How do you get a protein to hold on to a surface where greasy side chains sit right beside charged ones? Leucines and isoleucines are favorable to bury, but covering a neighboring aspartate or arginine strips away water that something must replace. That is the problem at our site, a patch of strands and loops on a lipocalin-like domain-containing protein from an Acidobacteriota bacterium.

Here is the target: MLAMSVVPSSVRAACTNHTGAGTWGFSTSGSIPAIGAVAATGIFTQDVSGKITGKQTRSLNGDIADETFTGTGTINPDCTGTATIQVFESGVLVRTTTLNVVYDDGGREARAVFTSLVLADGTSLPTIITFEARRVFPKKSD

And here is our starting binder, a nanobody: DVQLQASGGGSVQAGGSLRLSCVASQNIPIFYFWGWYRQVPGSQRERVALIHRDETEYAGSVEGRFTISRDNAKNSIYLQMNNLKPEDSAVYYCRAGIFRGYWGQGTQVTVSS

Folding the sequences together gives this model.
């Protein structure tokens, strides 16, 4: 009679709160239907607690501005997550955005869609904006 | 920089009317939000009325009484304020923008009972 170990093979927890930690380059593209076409590129850091800080250059119908942002992100074991981002122009809060995120390629890449955009005065604008990010400094061996 | 110049404030009795004007120093793109905000001392500025493209929006407290309009030839917007109430007393500001805005100087509206 063989005693079979029913210990599962290694459980693959693909993502943790640490998956997002590091320095990321990114782009966004799409539209704000009420306004027009939007694109941005930038860089941010996320720490192990999910705190985000960064900067970007954005084009909104060809209107170029430099922005900074801060925020928080959370990551689920299934490599999905969310983020809430406060965006500033010249140190003034101008909007808050939320995103649904997926981490892939061993945590070296992330993709997202914006789920809300709220102006500083409380006006909510629908968006059709995607976000793509890659680590600036890839982690060794994934 | 865009400069906005608001005018037309004053004192009226309750039930009266005023018309505010805001002139921009240059064309405001039609996809900008352009509108009126008001502030009483000790409070935050509150949105009163906006125009964006051909659509208008109003605060619930002024809907049916206030009308915003835009004249592109004059680089201007207006706020027609009818049936004024004492609670409409405030400094009124003009703003244009999408994210970061350009603000005009305030114009005082005082409604006495």
């Amino acid at each position: 009679m063989l005693a079979m170990s029913v210990v599962p093979s290694s459980v693959r927890a693909a993502c943790t709160n640490h998956t997002g930690a590091g320095t990321w380059g990114f782009s966004t593209s799409g539209s704000i239907p009420a306004i027009g076409a939007v694109a941005a590129t930038g860089i941010f850091t996320q720490d192990v607690s999910g705190k985000i800080t960064g900067k970007q250059t954005r084009s909104l119908n060809g209107d170029i501005a430099d922005e900074t942002f801060t925020g928080t992100g959370t990551i689920n074991p299934d490599c999905t997550g969310t983020a809430t981002i406060q965006v500033f122009e010249s140190g003034v809060l101008v909007r808050t955005t939320t995103l649904n995120v997926v981490y892939d390629d061993g945590g070296r890449e992330a993709r997202a869609v914006f789920t809300s955009l709220v102006l500083a005065d409380g006006t909510s604008l629908p968006t059709i904006i995607t976000f793509e990010a890659r680590r600036v400094f890839p982690k060794k061996s994934d | 920089d865009v400069q906005l110049q608001a005018s037309g404030g004053g004192s009226v009795q309750a039930g009266g009317s005023l018309r505010l004007s805001c002139v921009a120093s240059q064309n405001i793109p039609i996809f900008y939000f352009w509108g009126w905000y008001r502030q009483v001392p000790g409070s935050q500025r509150e949105r009163v009325a906006l125009i964006h493209r051909d659509e208008t929006e109003y605060a619930g407290s002024v809907e049916g009484r206030f009308t915003i309009s835009r004249d592109n030839a004059k680089n201007s917007i207006y706020l027609q304020m009818n049936n004024l109430k004492p609670e409409d007393s405030a400094v009124y500001y003009c703003r244009a923008g999408i994210f970061r805005g350009y603000w005009g100087q305030g114009t005082q509206v005082t409604v006495s009972s």

Every structure and every change in binding we discuss is computed, with nothing measured at the bench. Numbering runs sequentially along each chain, without an antibody scheme. Each variant is made from the best binder so far, the incumbent, and compared with it.

We begin in the binder's CDR1 loop with F33→I. The phenylalanine rests against target I35 and L125. After this mutation, the predicted interface is less stable. Isoleucine only grazes target L119, so it probably lacks the ring's reach.

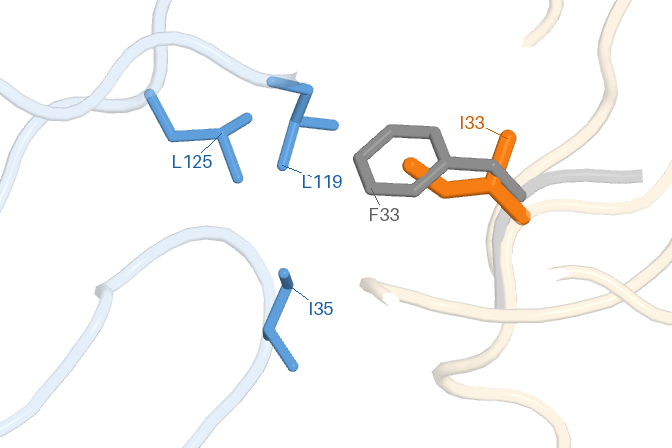
F33→I near target I35, L119 and L125, with the old side chain gray, the new one orange and the target's residues blue. In every panel, a dashed line is a polar contact in that particular model; a bond that most other predictions lack is treated as absent in the text.

Next we pair F31→Y in CDR1 with G101→F in CDR3. F31 lies against target I35 and N61, while G101 has no steady partner. Together, the mutations render the binder more potent in the prediction, and both carry forward. Y31 keeps the same neighbors, and F101 brushes target L119. Meanwhile, target D121 trades a hydrogen bond from binder Y37 for a salt bridge from binder R95. That exchange may explain the gain, though we cannot credit either mutation alone.

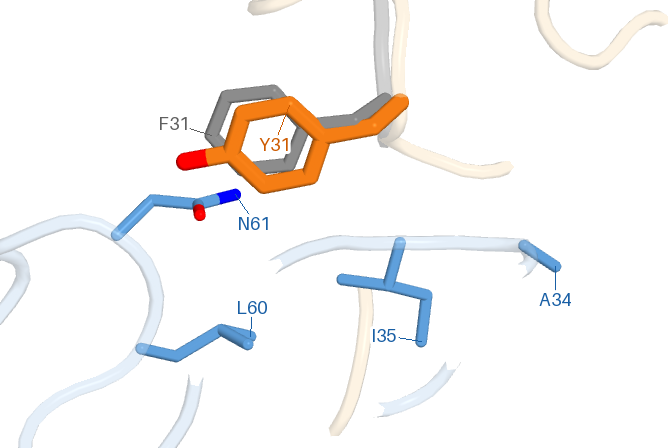
F31→Y beside target A34, I35, L60 and N61.

Now take W34→P, at a CDR1 residue with no lasting target contact. The change is predicted to hurt binding. Proline makes no contact either, but binder Y31 lets go of target I35 and N61, and binder Y32 takes them over. Losing a large ring and a backbone NH probably rearranges the loop.

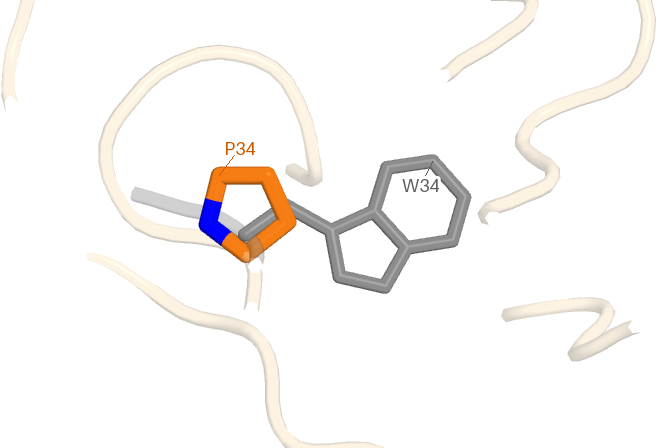
W34→P, with no target residue close enough to draw.

Consider Y31→N with H52→M. Y31 covers target I35 and N61, while H52, in CDR2, leans on target A34 and hydrogen-bonds to its backbone. We would expect this variant to bind more weakly than the incumbent. N31 hardly reaches the target, and M52 keeps the packing without the hydrogen bond. Either loss could be responsible.

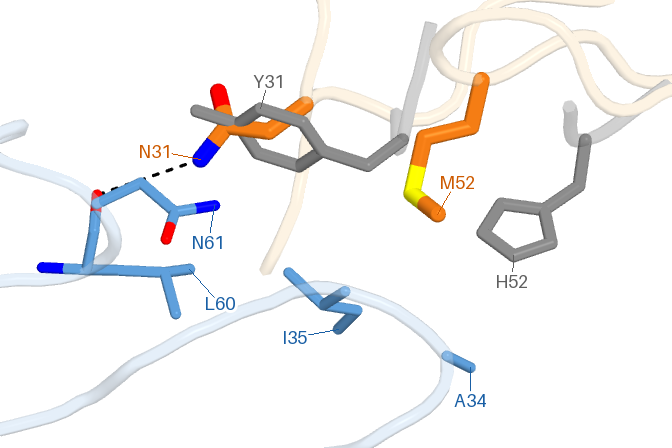
Y31→N and H52→M near target A34, I35, L60 and N61.

What about Y31→V with Y32→S? The first tyrosine meets target I35 and N61, and the second hydrogen-bonds to target D63. In this binder, the pair leaves predicted binding about the same, so the incumbent stays. Valine still touches target I35, while serine finds no partner. Perhaps a nonpolar contact at 31 is enough, and the bond to D63 adds little.

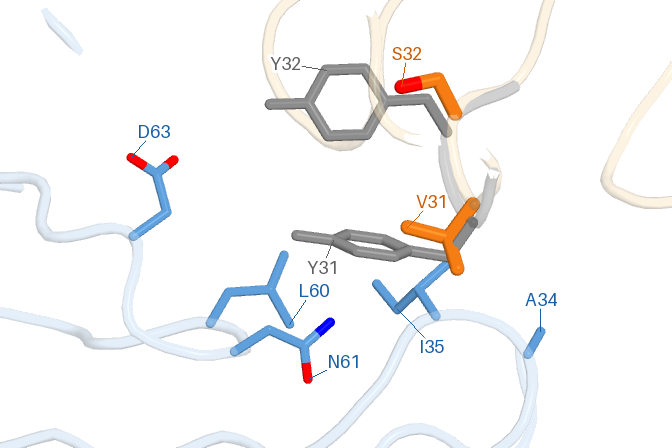
Y31→V and Y32→S near target I35, N61 and D63.

We now combine Y31→V with F99→W. Y31 sits on target I35 and N61, and F99, in CDR3, nestles among target I32, L60, V94, R95 and L119. Introduced together, they are a large setback for modelled binding. Valine retains I35, and tryptophan keeps the old neighbors while adding target L117, so touching more need not mean fitting better. I suspect the bulkier ring, since valine was tolerated alongside S32, but this variant does not isolate it.

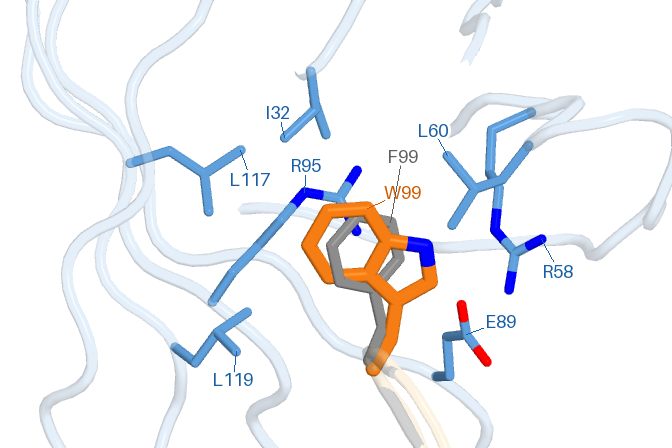
F99→W among target I32, L60, R95, L117 and L119.

Turn to the binder's own R95, in CDR3, which forms a salt bridge with target D121. After R95→T, the computed interface is far less stable. Threonine makes no steady contact. Short and uncharged, it presumably cannot compensate the aspartate as arginine does.

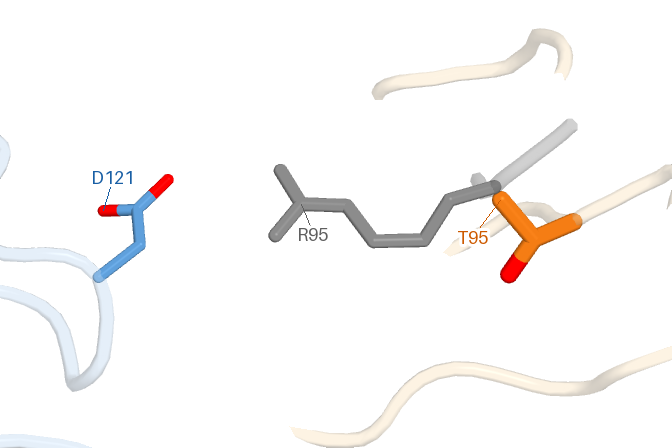
Binder R95→T opposite target D121.

Back in CDR1, Y31→Q replaces the ring lying against target I35 and N61. This is predicted to render the binder far less potent. No reliable bound arrangement emerges, so we have no contacts to inspect. A flexible, polar amide may be a poor cover for I35.

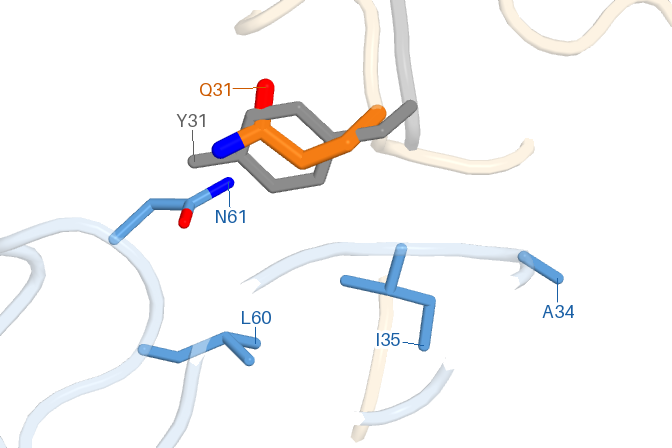
Y31→Q beside target A34, I35, L60 and N61.

F101→Y adds a hydroxyl to the CDR3 ring that brushes target L119. The change helps predicted binding, and this variant becomes the incumbent. Tyrosine lightly touches target L119 and D121, while binder I98 slips off target L60. A polar tip plausibly suits this border between grease and charge, although no new hydrogen bond appears.

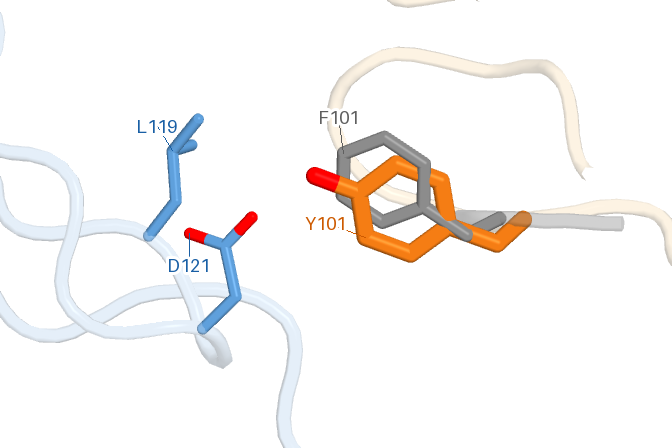
F101→Y next to target L119 and D121.

Staying in CDR3, we try I98→M with R100→K. I98 presses on target I35, and R100 skims target E89, S90 and V94. One would expect this variant to bind far more weakly than the incumbent. Its placement on the target is uncertain. Lysine preserves the charge, which suggests a problem of shape or flexibility at one or both positions.

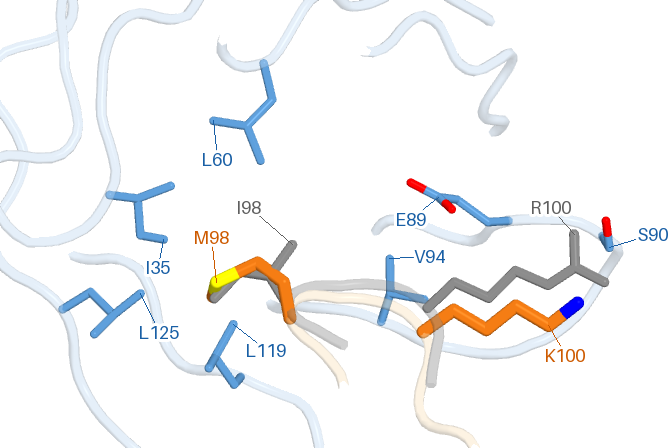
I98→M and R100→K near target I35, L60, E89, S90 and V94.

We return to W34→P, now with Y101 in place and the tryptophan still lacking a steady target partner. In this binder, the mutation sharply reduces computed binding. Proline gains no contact, and binder Y31 loses target I35, L60 and N61. Again the effect looks indirect, passed through the shape of CDR1.

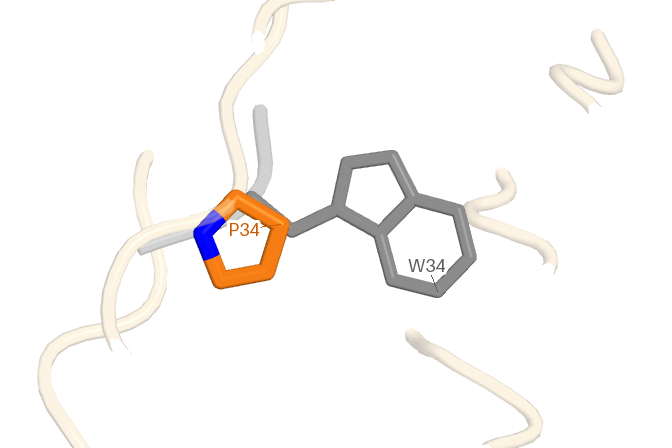
W34→P, with no target residue within drawing range.

I98→V trims one carbon from the CDR3 side chain resting on target I35. Introduced into this binder, it is a predicted improvement, and we carry it forward. Valine contacts both target I35 and L60, and binder F33 now settles against I35 too. The smaller branched residue may let the surrounding loops seat more closely.

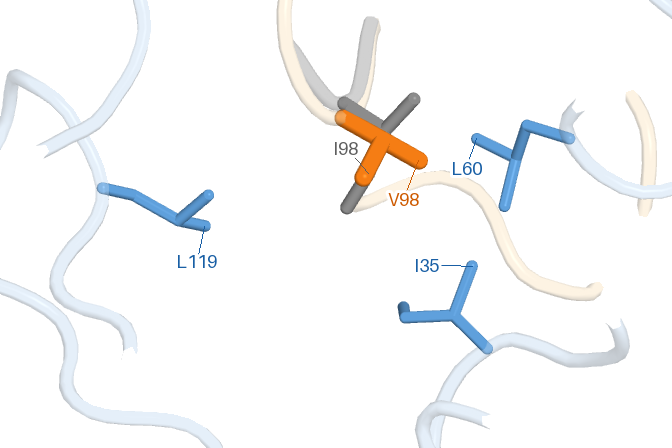
I98→V among target I35, L60 and L119.

Next come V98→W and R100→H. Valine touches target I35 and L60, and arginine lies along target E89. The modelled interface after these mutations is far less stable, with no trustworthy bound geometry. Tryptophan may crowd the patch, and histidine largely gives up a positive charge beside a glutamate, but we cannot separate the two.

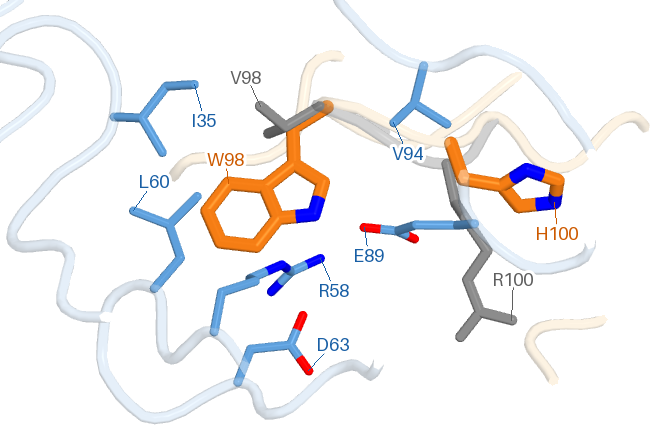
V98→W and R100→H near target I35, L60, E89 and V94.

In CDR2, H52→R replaces the histidine that touches target A34 and bonds to its backbone. The change is predicted to hurt binding badly. Yet arginine keeps both interactions, so the contacts do not explain this result.

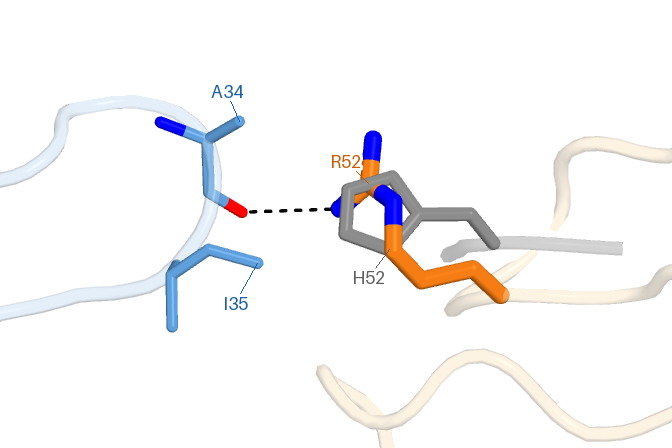
H52→R beside target A34 and I35.

Now we make W34→P in the incumbent carrying V98, where W34 again holds no target residue. We would expect this variant to bind far more weakly. Proline itself stays out of contact, but the binder shifts on the target, and its Y31 leaves target I35, L60 and N61. The repeated pattern suggests that W34 supports the loop presenting Y31.

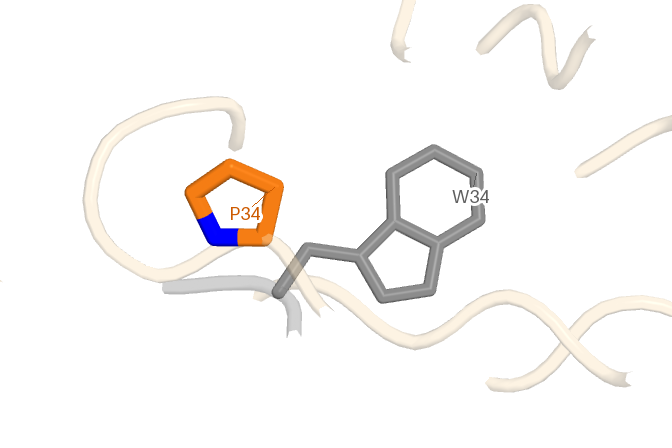
W34→P, with no target residue near enough to show.

Take R53→G with V98→M. R53, in CDR2, hydrogen-bonds to the backbone of target A34 and I35, while V98 sits against target I35 and L60. In this binder, the pair greatly reduces predicted binding, and no dependable complex emerges. Glycine could forfeit those bonds and loosen CDR2, but methionine could also be responsible.

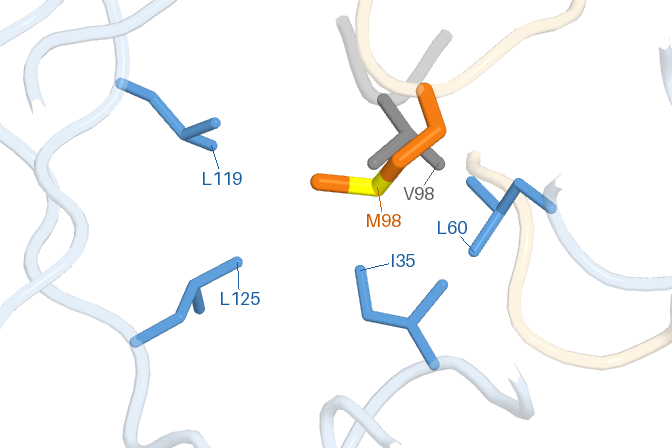
V98→M near target I35, L60, L119 and L125.

Here V98→M comes with Y101→F. Valine meets target I35 and L60, and tyrosine now rests on target D121. Together they are a major setback for computed binding. Methionine keeps valine's partners and reaches target L119, F101 trades D121 for L119, and binder Y31 loses target L60. Both the longer chain and the missing hydroxyl may contribute.

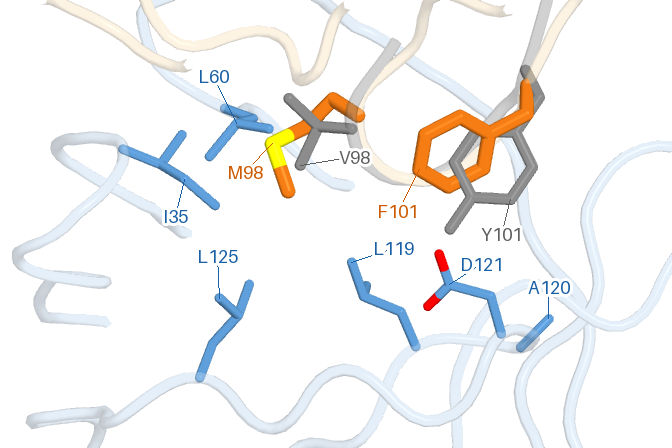
V98→M and Y101→F near target I35, L60, L119 and D121.

And what of V98→M alone, replacing just the valine against target I35 and L60? The predicted interface is far less stable, and the binder cannot be placed with confidence. Methionine is therefore sufficient for a large modelled loss. Since isoleucine is tolerated and valine preferred, this position probably calls for a compact, beta-branched side chain.

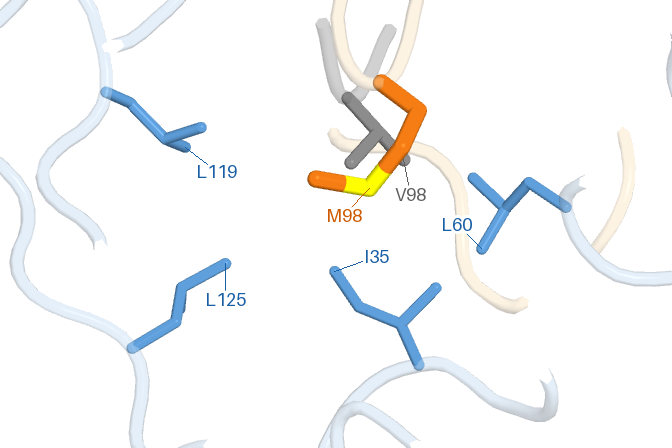
V98→M beside target I35, L60, L119 and L125.

Our best design, then, carries F31→Y, I98→V and G101→Y. It is predicted to bind far better than the start, with a confidently modelled interface.

Here is its sequence: DVQLQASGGGSVQAGGSLRLSCVASQNIPIYYFWGWYRQVPGSQRERVALIHRDETEYAGSVEGRFTISRDNAKNSIYLQMNNLKPEDSAVYYCRAGVFRYYWGQGTQVTVSS

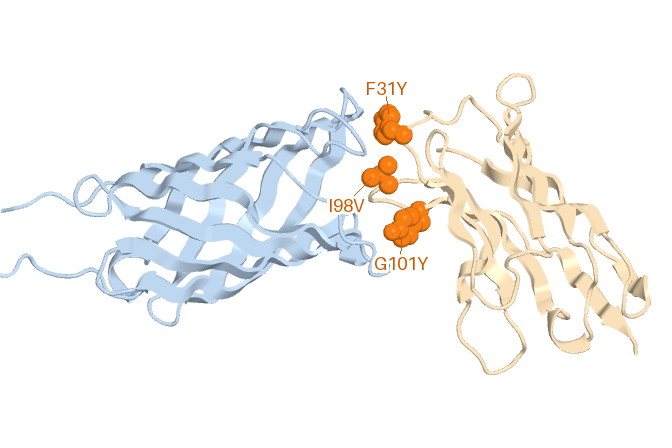
The whole final complex, with the target pale blue, the binder pale orange and the side chains that differ from the start as orange spheres.

So what does this target want? The predictions favor closely fitted nonpolar cover for its I35, L60 and L119. The binder supplies that with a small branched valine at 98, phenylalanines at 33 and 99, and tyrosine at 31, where some nonpolar surface seems to matter. Around target D121, they favor positive and polar company: salt bridges from binder R95 and framework R47, with Y101 alongside. Binder H52 and R53 hold the target backbone at A34 and I35, and binder R100 lies against target E89, though R47, R53 and R100 are never tested alone.

As for what to avoid in the binder, the predictions argue against glutamine at 31, isoleucine at 33, arginine at 52, threonine at 95 and methionine at 98, and less directly against tryptophan at 98 or 99. They also favor keeping W34 over proline, since a residue with no steady target contact can still position the ones that have them.